# A nanobody on a DUF4431 domain: what each substitution did to the modelled interface

The starting design is a nanobody of 118 residues, and its target is a DUF4431 domain-containing protein from Betaproteobacteria. The structures are models, and each effect was judged by computation from the predicted interface, with no experiment behind it. Whether any of these designs really binds is unknown.

Target sequence: MKNLLILLLTYSLMSLSFSVHGMTPKYPYEPVTTPCHNEVTLVGEAIIGTANDKPMVRLQADLSIVETSEISECPSIPNIKVVYLKFMTEELLPSFNELLGSNISVIGSVQSGDAIDVKLVTFTATAISIIE

Starting design: QVQLVETGGGLVQPGGSLKLSCAASGSTDNIYAMGWYRQAPGKQRELVATMLSSGYIYSEDSVKGRFTISRDNAKNTVYLQMNSLKPEDTAVYYCNALVLGKLLEDYWGQGTQVTVSS

Structure prediction before any mutation:
């Protein structure tokens, strides 16, 4: 108990910073606002669509697409909570499948034309990693 | 589970109007999108208009300016106001709800016939 107390005090100072309101680093939970073709990081749970077996991410924080005058087929879409994944390389699909049900970090972008299916937006992933 | 009940279909002359309603009941807390699809005989079912829970609206190009989707959040009901109807709008219209629970699931209504004919 007392030898755990000293260890808990050092962990508690770090843990108190991060766990007082269930806090984790705020970066993964901040909303993302981006135009098409801009590389961003999304965080969420790796899932598969039951109707179509498509890779998807259930986002922890909302994605919003903003229209710019130079990019066609990229409408403004606020508060997107789930995206399909398309993979820049075929090797990313097996990596995604190993992470199903986990929280993941996905680096990539929404391409023009991929934002016009407003039921679900497609996110083109260039990198995927697990979040612990 | 989500149940969807459509009303408002019927026979109308070209240039006429109809208003479709779709009421959702059951486990409606996680509805992410509600909207309308249509299927004409011998054709594939196509998206007509949808509204995300955020209020964002998408409408197919062929119906823009003629069809308006709206909702009453208190009743979990979406509407499709169809104006300036054309014979090519003739189809069965289906309500769809996309539910984002632990899994992503589509729910469908039974369909309501819209016929635009002289």
């Amino acid at each position: 108990m007392k030898n755990l107390l000293i260890l808990l005090l050092t962990y508690s100072l770090m843990s108190l910073s991060f766990s007082v309101h269930g806090m984790t680093p705020k970066y993964p939970y901040e909303p993302v606002t981006t135009p098409c073709h801009n590389e961003v990081t999304l965080v969420g749970e790796a899932i598969i669509g039951t109707a179509n077996d498509k890779p998807m991410v259930r986002l922890q924080a909302d994605l919003s697409i903003v229209e710019t005058s130079e990019i066609s087929e990229c409408p403004s879409i606020p508060n997107i909570k789930v995206v399909y994944l398309k993979f820049m390389t075929e090797e990313l699909l097996p990596s995604f499948n190993e992470l199903l049900g986990s929280n993941i970090s996905v680096i990539g972008s929404v391409q023009s034309g991929d934002a016009i299916d407003v039921k679900l937006v497609t996110f083109t992933a260039t990198a995927i990693s697990i979040i612990e | 589970q989500v149940q969807l009940v459509e009303t408002g279909g019927g026979l109308v002359q070209p240039g006429g109007s109809l208003k479709l309603s779709c009421a959702a009941s059951g486990s409606t807390d996680n509805i992410y999108a509600m909207g309308w699809y249509r299927q004409a005989p011998g054709k594939q079912r196509e998206l007509v208009a949808t509204m995300l829970s955020s209020g964002y609206i998408y409408s197919e190009d062929s119906v823009k300016g003629r069809f308006t989707i709206s909702r009453d959040n208190a009743k979990n009901t979406v509407y499709l106001q169809m104006n300036s109807l054309k014979p090519e709008d003739t189809a069965v219209y289906y309500c769809n709800a996309l539910v984002l629970g632990k899994l992503l699931e589509d729910y469908w209504g039974q369909g309501t016939q819209v016929t635009v004919s002289s």

Numbering runs sequentially along each chain, so it will not match the usual antibody schemes.

The starting nanobody sat across a patch of target strands and loops, using all three of its variable loops. In CDR1, Tyr32 packed on the target's Lys81 and Val82, and its side chain hydrogen-bonded to the backbone of Lys81. In CDR2, Tyr56 lay on target residues Ile77, Pro78 and Val118, and Tyr58 also touched Val118. CDR3 covered the rest: Asn96 hydrogen-bonded to Lys119, Asp106 formed a salt bridge with that same lysine, Leu98 packed on Lys119 and Leu120, Leu100 on Arg58 and Lys81, and Leu104 on Met56. The backbone of Gly101 hydrogen-bonded to Arg58, and the framework residue Tyr37 hydrogen-bonded to Lys119.

Each round below starts from the parent sequence, meaning the best design up to that point.

## 1. Y32R

This round made a single substitution in CDR1, Y32R. The modelled interaction got much weaker, so the parent sequence stayed as it was. Tyr32 had been packing on the target's Lys81 and Val82 while its side chain hydrogen-bonded to the backbone of Lys81. With arginine there, the model no longer gave a placement that could be trusted. A likely reason is that arginine, though polar, has no aromatic ring to lay against this patch.

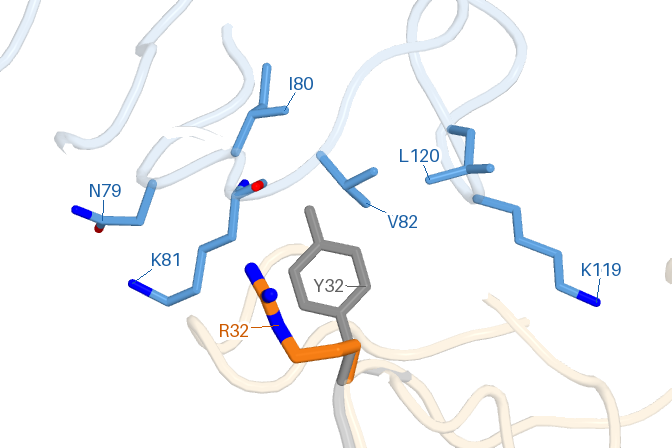
Close-up of Y32R laid onto the earlier design's pose, with the old side chain gray, the new one orange, and target residues including Lys81, Val82 and Lys119 blue. Here and below, any dashes link polar atoms that lie close in one sampled model; the description keeps to bonds found in a majority of the models.

## 2. T50D, L103T, L104Y

Three substitutions went in together: T50D in CDR2, and L103T and L104Y in CDR3. The variant was predicted to bind far more weakly, and the parent sequence was kept. Before the change, the binder's Thr50 only grazed the target's Val118, Leu103 had no lasting contact, and Leu104 packed on Met56. Afterwards none of the three could be placed reliably. The one real contact at stake was the nonpolar one between Leu104 and Met56, which a more polar tyrosine may have upset, but the set does not show which substitution did the harm.

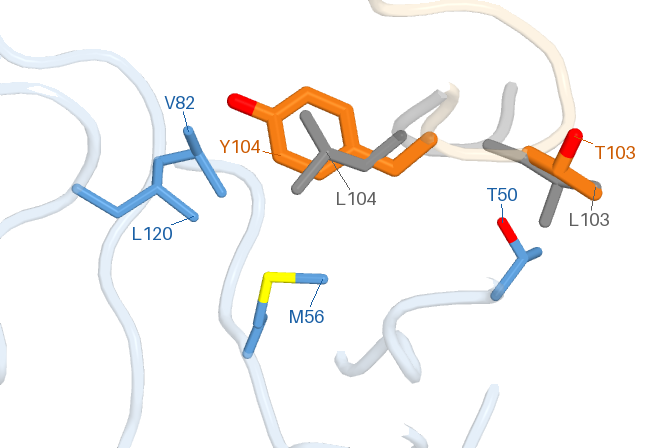
Close-up of L104Y and L103T laid onto the earlier design's pose, with target residues Thr50, Met56, Val82 and Leu120.

## 3. L52S, L103T, E105D

L52S in CDR2 was combined with L103T and E105D in CDR3. The modelled interaction got stronger, and all three substitutions entered the parent sequence. Leu52 had only brushed the target's Ile77, Val118 and Lys119, whereas Ser52 packed on Val118. Thr103 now packed on the target's Thr50, where Leu103 had touched nothing steadily, and Asp105 hydrogen-bonded to that threonine, which Glu105 had barely reached. Elsewhere, Tyr32 added packing on Val118 and a hydrogen bond to its backbone, and the binder's own Thr50 hydrogen-bonded to Asp117, while Tyr58 lost its packing on Val118. Small polar side chains probably suit the area around the target's Thr50, though the gain belongs to the set.

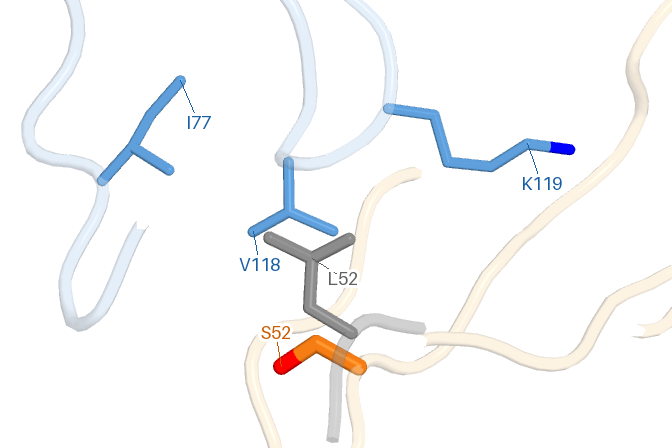
Close-up of L52S, with target residues Ile77, Val118 and Lys119.

## 4. D106E

The single substitution here was D106E, late in CDR3. Predicted binding was essentially unchanged, and the parent sequence kept its aspartate. In the parent's model, Asp106 made only slight contact with the target's Lys119, while Glu106 formed a salt bridge with it. Both side chains are acidic and glutamate is the longer, which may explain the better reach. The contacts do not say why the extra salt bridge brought no gain.

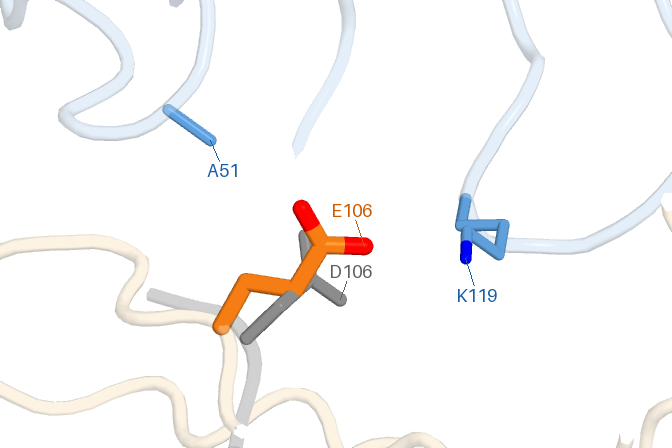
Close-up of D106E, with target residues Ala51 and Lys119.

## 5. Y32E, L98G, T103Y

This round joined Y32E in CDR1 to L98G and T103Y in CDR3. The variant was predicted to bind much more weakly, and the parent sequence did not change. Tyr32 had been packing on the target's Lys81, Val82 and Val118 and hydrogen-bonding to the backbone of Lys81 and Val118. Leu98 had packed on Lys119, and Thr103 on the target's Thr50. No dependable pose came back for the replacements. Glutamate lacks tyrosine's ring and glycine has no side chain to pack, so lost contact surface is a plausible cause, but the three effects cannot be separated.

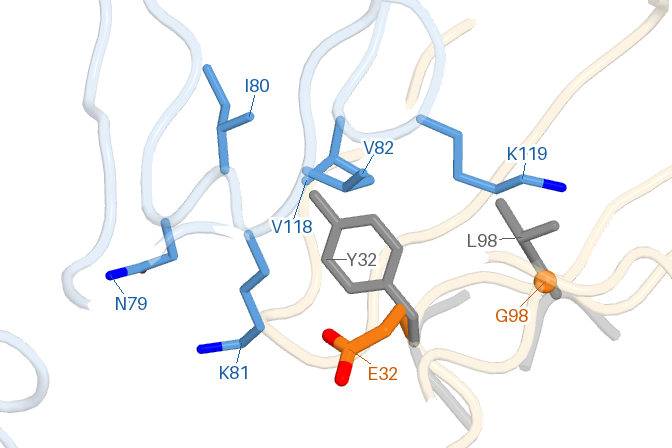
Close-up of Y32E and L98G, with target residues including Lys81, Val82, Val118 and Lys119.

## 6. Y56A

Y56A, in CDR2, was made alone. The modelled interaction became far weaker, and Tyr56 stayed in the parent sequence. That tyrosine had been lying on the target's Ile77 and Pro78, and with alanine the model lost its confidence in the pose. Alanine keeps only a small part of tyrosine's surface, so the loss of aromatic packing on these two nonpolar residues is the likely reason.

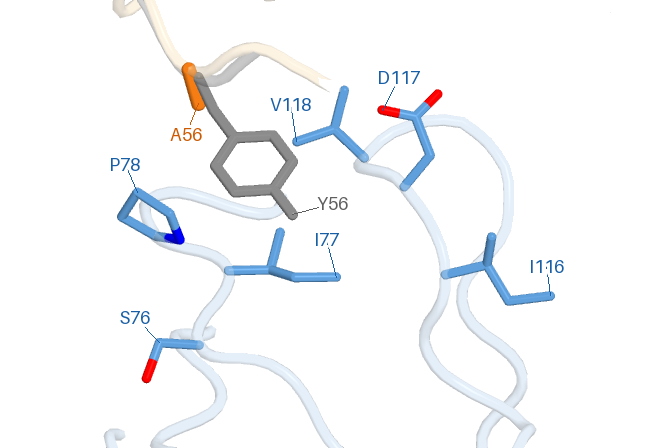
Close-up of Y56A laid onto the earlier design's pose, with target residues including Ile77, Pro78 and Val118.

## 7. T50D

T50D, at the start of CDR2, was tested alone on the current parent sequence. It was predicted to bind far more tightly, and Asp50 was carried forward. Thr50 had hydrogen-bonded to the target's Asp117. Asp50 instead formed a salt bridge with Lys119, at the price of sitting close to Asp117, which carries the same negative charge. The backbone of Leu100 also gained a hydrogen bond to Arg58. The attraction to Lys119 presumably outweighs the repulsion from Asp117.

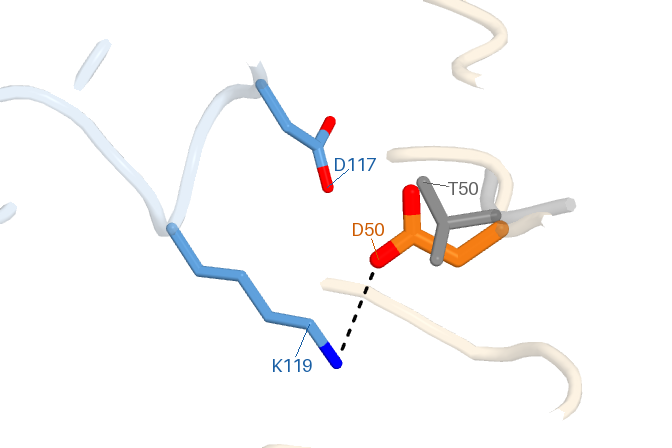
Close-up of T50D, with target residues Asp117 and Lys119.

## 8. I57T, L104Y, D106E

I57T in CDR2 was combined with L104Y and D106E in CDR3. The modelled interaction got much weaker, and none of the three was kept. The contacts do not explain this. Position 57 had no steady contact before or after, Tyr104 packed on the same target residues as Leu104 (Ile47, Met56 and Val82), and Glu106 merely grazed Ala51. Asp50 even gained packing on Asp117 and Lys119.

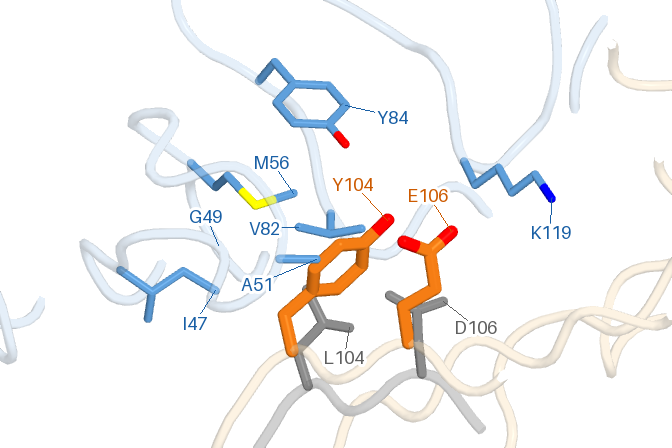
Close-up of L104Y and D106E, with target residues including Ile47, Met56, Val82 and Lys119.

## 9. Y32W

Y32W changed CDR1 alone. The variant was predicted to bind far more weakly, and the parent sequence held on to Tyr32. This residue had been packing on the target's Lys81 and Val118 and hydrogen-bonding to the backbone of both, and the tryptophan version gave no pose worth relying on. Tryptophan is aromatic too, but it is bulkier and lacks tyrosine's hydroxyl, so the site seems to need ring and hydroxyl together.

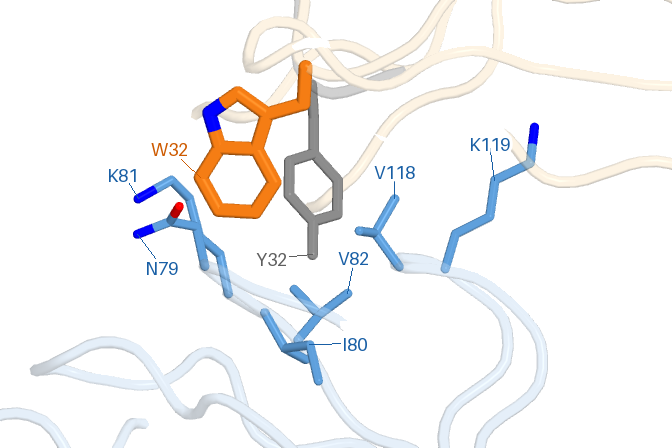
Close-up of Y32W laid onto the earlier design's pose, with target residues including Lys81, Val82, Val118 and Lys119.

## 10. A33W, Y58L, L100W

The substitutions were A33W in CDR1, Y58L in CDR2 and L100W in CDR3. Together they made the modelled interaction much weaker, and the parent sequence was unchanged. Ala33 had lightly touched the target's Val118 and Lys119, and Tyr58 had packed on Ile116 and Asp117. Leu100 had packed on Lys81 and Val82 while its backbone hydrogen-bonded to Arg58. After the change, none of these positions was modelled with confidence. Two added tryptophans may simply be too bulky for a close-fitting interface, though no single substitution can be blamed.

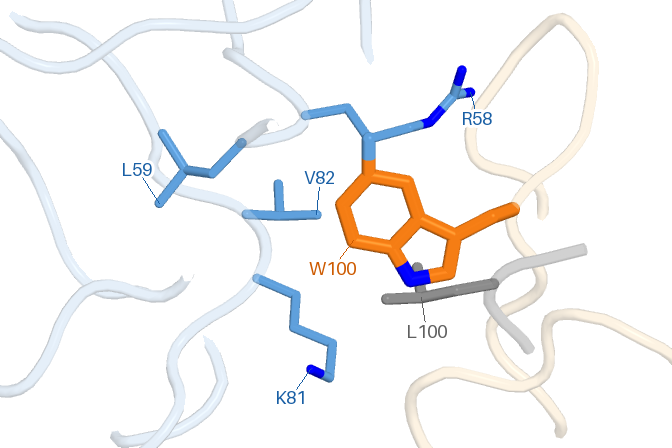
Close-up of L100W, with target residues Arg58, Leu59, Lys81 and Val82.

## 11. Y32E, S54N, D106E

Y32E in CDR1, S54N in CDR2 and D106E in CDR3 were made at once. The variant was predicted to bind far more weakly, and the parent sequence stayed put. Tyr32 had its usual packing and hydrogen bonds at the target's Lys81 and Val118, Ser54 packed on Asn79, and Asp106 had no steady contact. The replacements could not be placed with any certainty. Losing the ring of Tyr32 is the most obvious chemical cost, but S54N was never tested separately.

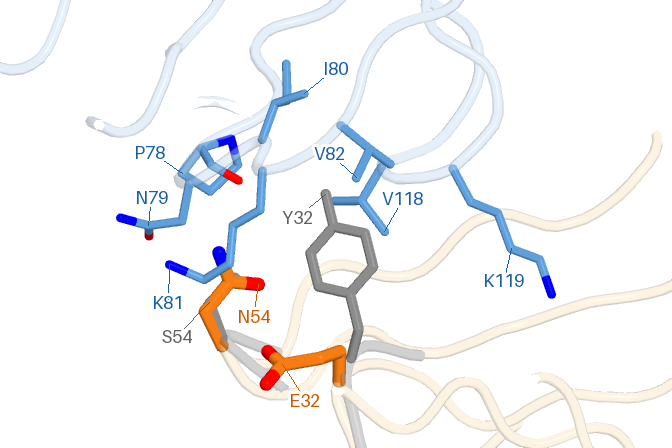
Close-up of Y32E and S54N laid onto the earlier design's pose, with target residues including Asn79, Lys81, Val82 and Val118.

## 12. L104Y

L104Y, in CDR3, was now made alone. The modelled interaction weakened greatly, and Leu104 remained in the parent sequence. The leucine had been packing on the target's Ile47, Met56 and Val82, and the tyrosine variant gave no reliable pose. Tyrosine is larger and more polar than leucine, so it may not fit this mostly nonpolar spot when nothing around it changes.

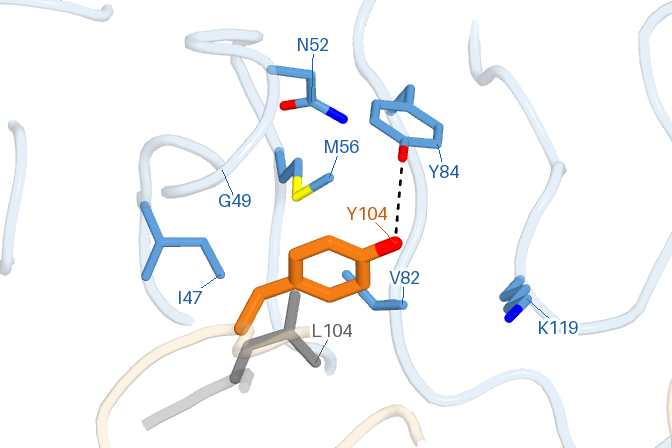
Close-up of L104Y, with target residues including Ile47, Met56, Val82 and Lys119.

## 13. L98A, L104Y, D106E

Three CDR3 substitutions were combined: L98A, L104Y and D106E. This variant was predicted to bind more tightly, and all three joined the parent sequence. Tyr104 kept its packing on the target's Met56 and Val82, lost Ile47, and gained hydrogen bonds from its backbone to Thr50. Ala98 only skimmed Lys119, where Leu98 had packed, but Tyr32 and Tyr37 now both packed on that lysine, and Tyr32 on Val82 as well. Glu106 had only slight contacts, and the backbones of Leu100 and Lys102 lost their hydrogen bonds to Arg58. The smaller alanine may have made room for these shifts, but L98A was not tested alone.

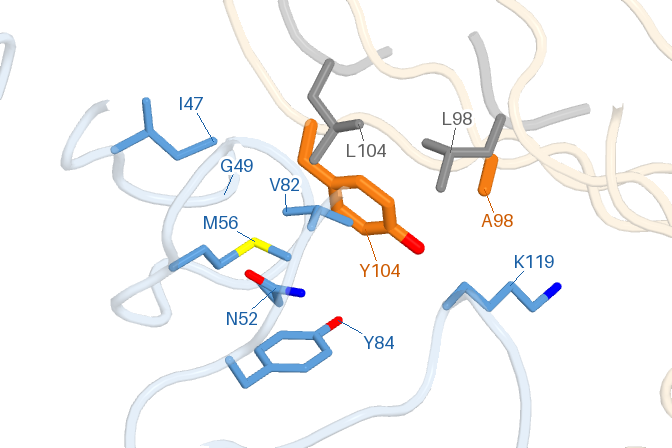
Close-up of L104Y and L98A, with target residues including Ile47, Met56, Val82 and Lys119.

## 14. D50P, Y104S, D105E

D50P in CDR2 was joined by Y104S and D105E in CDR3. The modelled interaction became far weaker, and the parent sequence was retained. Asp50 had held a salt bridge with the target's Lys119, Tyr104 had packed on Met56 and Val82, and Asp105 had hydrogen-bonded to Thr50. None of the new residues had a trustworthy placement. Proline has no charge to offer Lys119 and serine has little surface for Met56, so either could plausibly contribute.

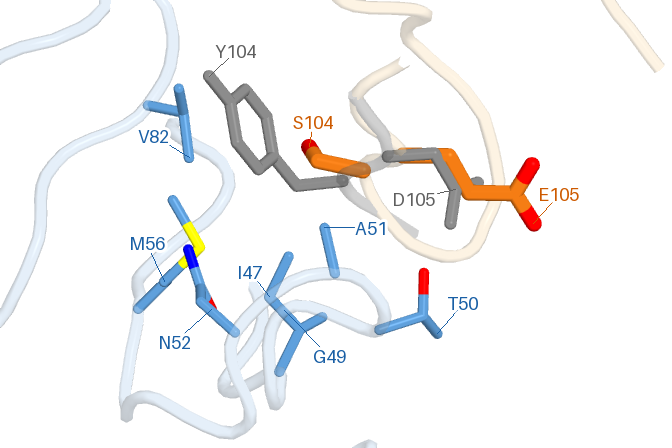
Close-up of Y104S and D105E laid onto the earlier design's pose, with target residues including Thr50, Met56 and Val82.

## 15. D105S

D105S was a lone substitution in CDR3. Predicted binding stayed about level, and the parent sequence kept Asp105. Serine hydrogen-bonded to the target's Thr50 just as aspartate had, and the backbone of Lys102 regained a hydrogen bond to Arg58. Both side chains are short and polar, which probably explains why they were interchangeable.

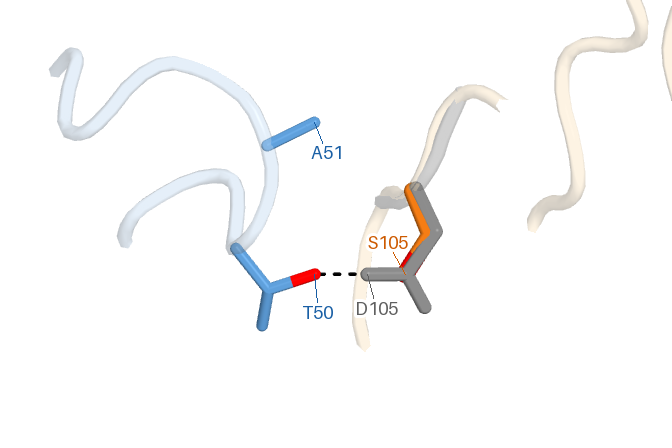
Close-up of D105S, with target residues Thr50 and Ala51.

## The best design and what this target wants

The best design was the parent sequence left by round 13. It differs from the start by T50D, L52S, L98A, L103T, L104Y, E105D and D106E, and is predicted to bind far more tightly.

Final design: QVQLVETGGGLVQPGGSLKLSCAASGSTDNIYAMGWYRQAPGKQRELVADMSSSGYIYSEDSVKGRFTISRDNAKNTVYLQMNSLKPEDTAVYYCNAAVLGKTYDEYWGQGTQVTVSS

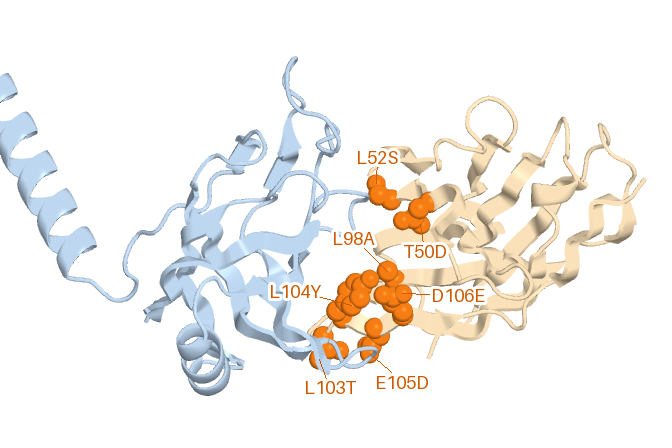
The whole final complex, with the target pale blue, the binder pale orange, and the side chains that differ from the start shown as orange spheres.

The predictions favor tyrosine at binder position 32, where it meets the target's Lys81, Val82, Val118 and Lys119. Arginine and tryptophan each failed there alone, and glutamate failed in both sets that contained it. Position 56 also calls for a large aromatic side chain over Ile77 and Pro78, and cutting it back to alanine is best avoided.

Position 50 favors an acid that can pair with Lys119. T50D gave a large gain alone, although it did not rescue the set in round 2. Facing the target's Thr50, position 105 does well with a short polar side chain, either aspartate or serine. Threonine at 103 and serine at 52 came in with a favorable set, so their own shares are unknown.

Position 104 depends on its surroundings. Leucine served well at first, and tyrosine paid off only alongside L98A and D106E. At 106, aspartate and glutamate were equivalent when compared directly. Leucine at 100 and tyrosine at 58 are sensible to keep, since the one set that replaced them did badly, but neither was tested separately.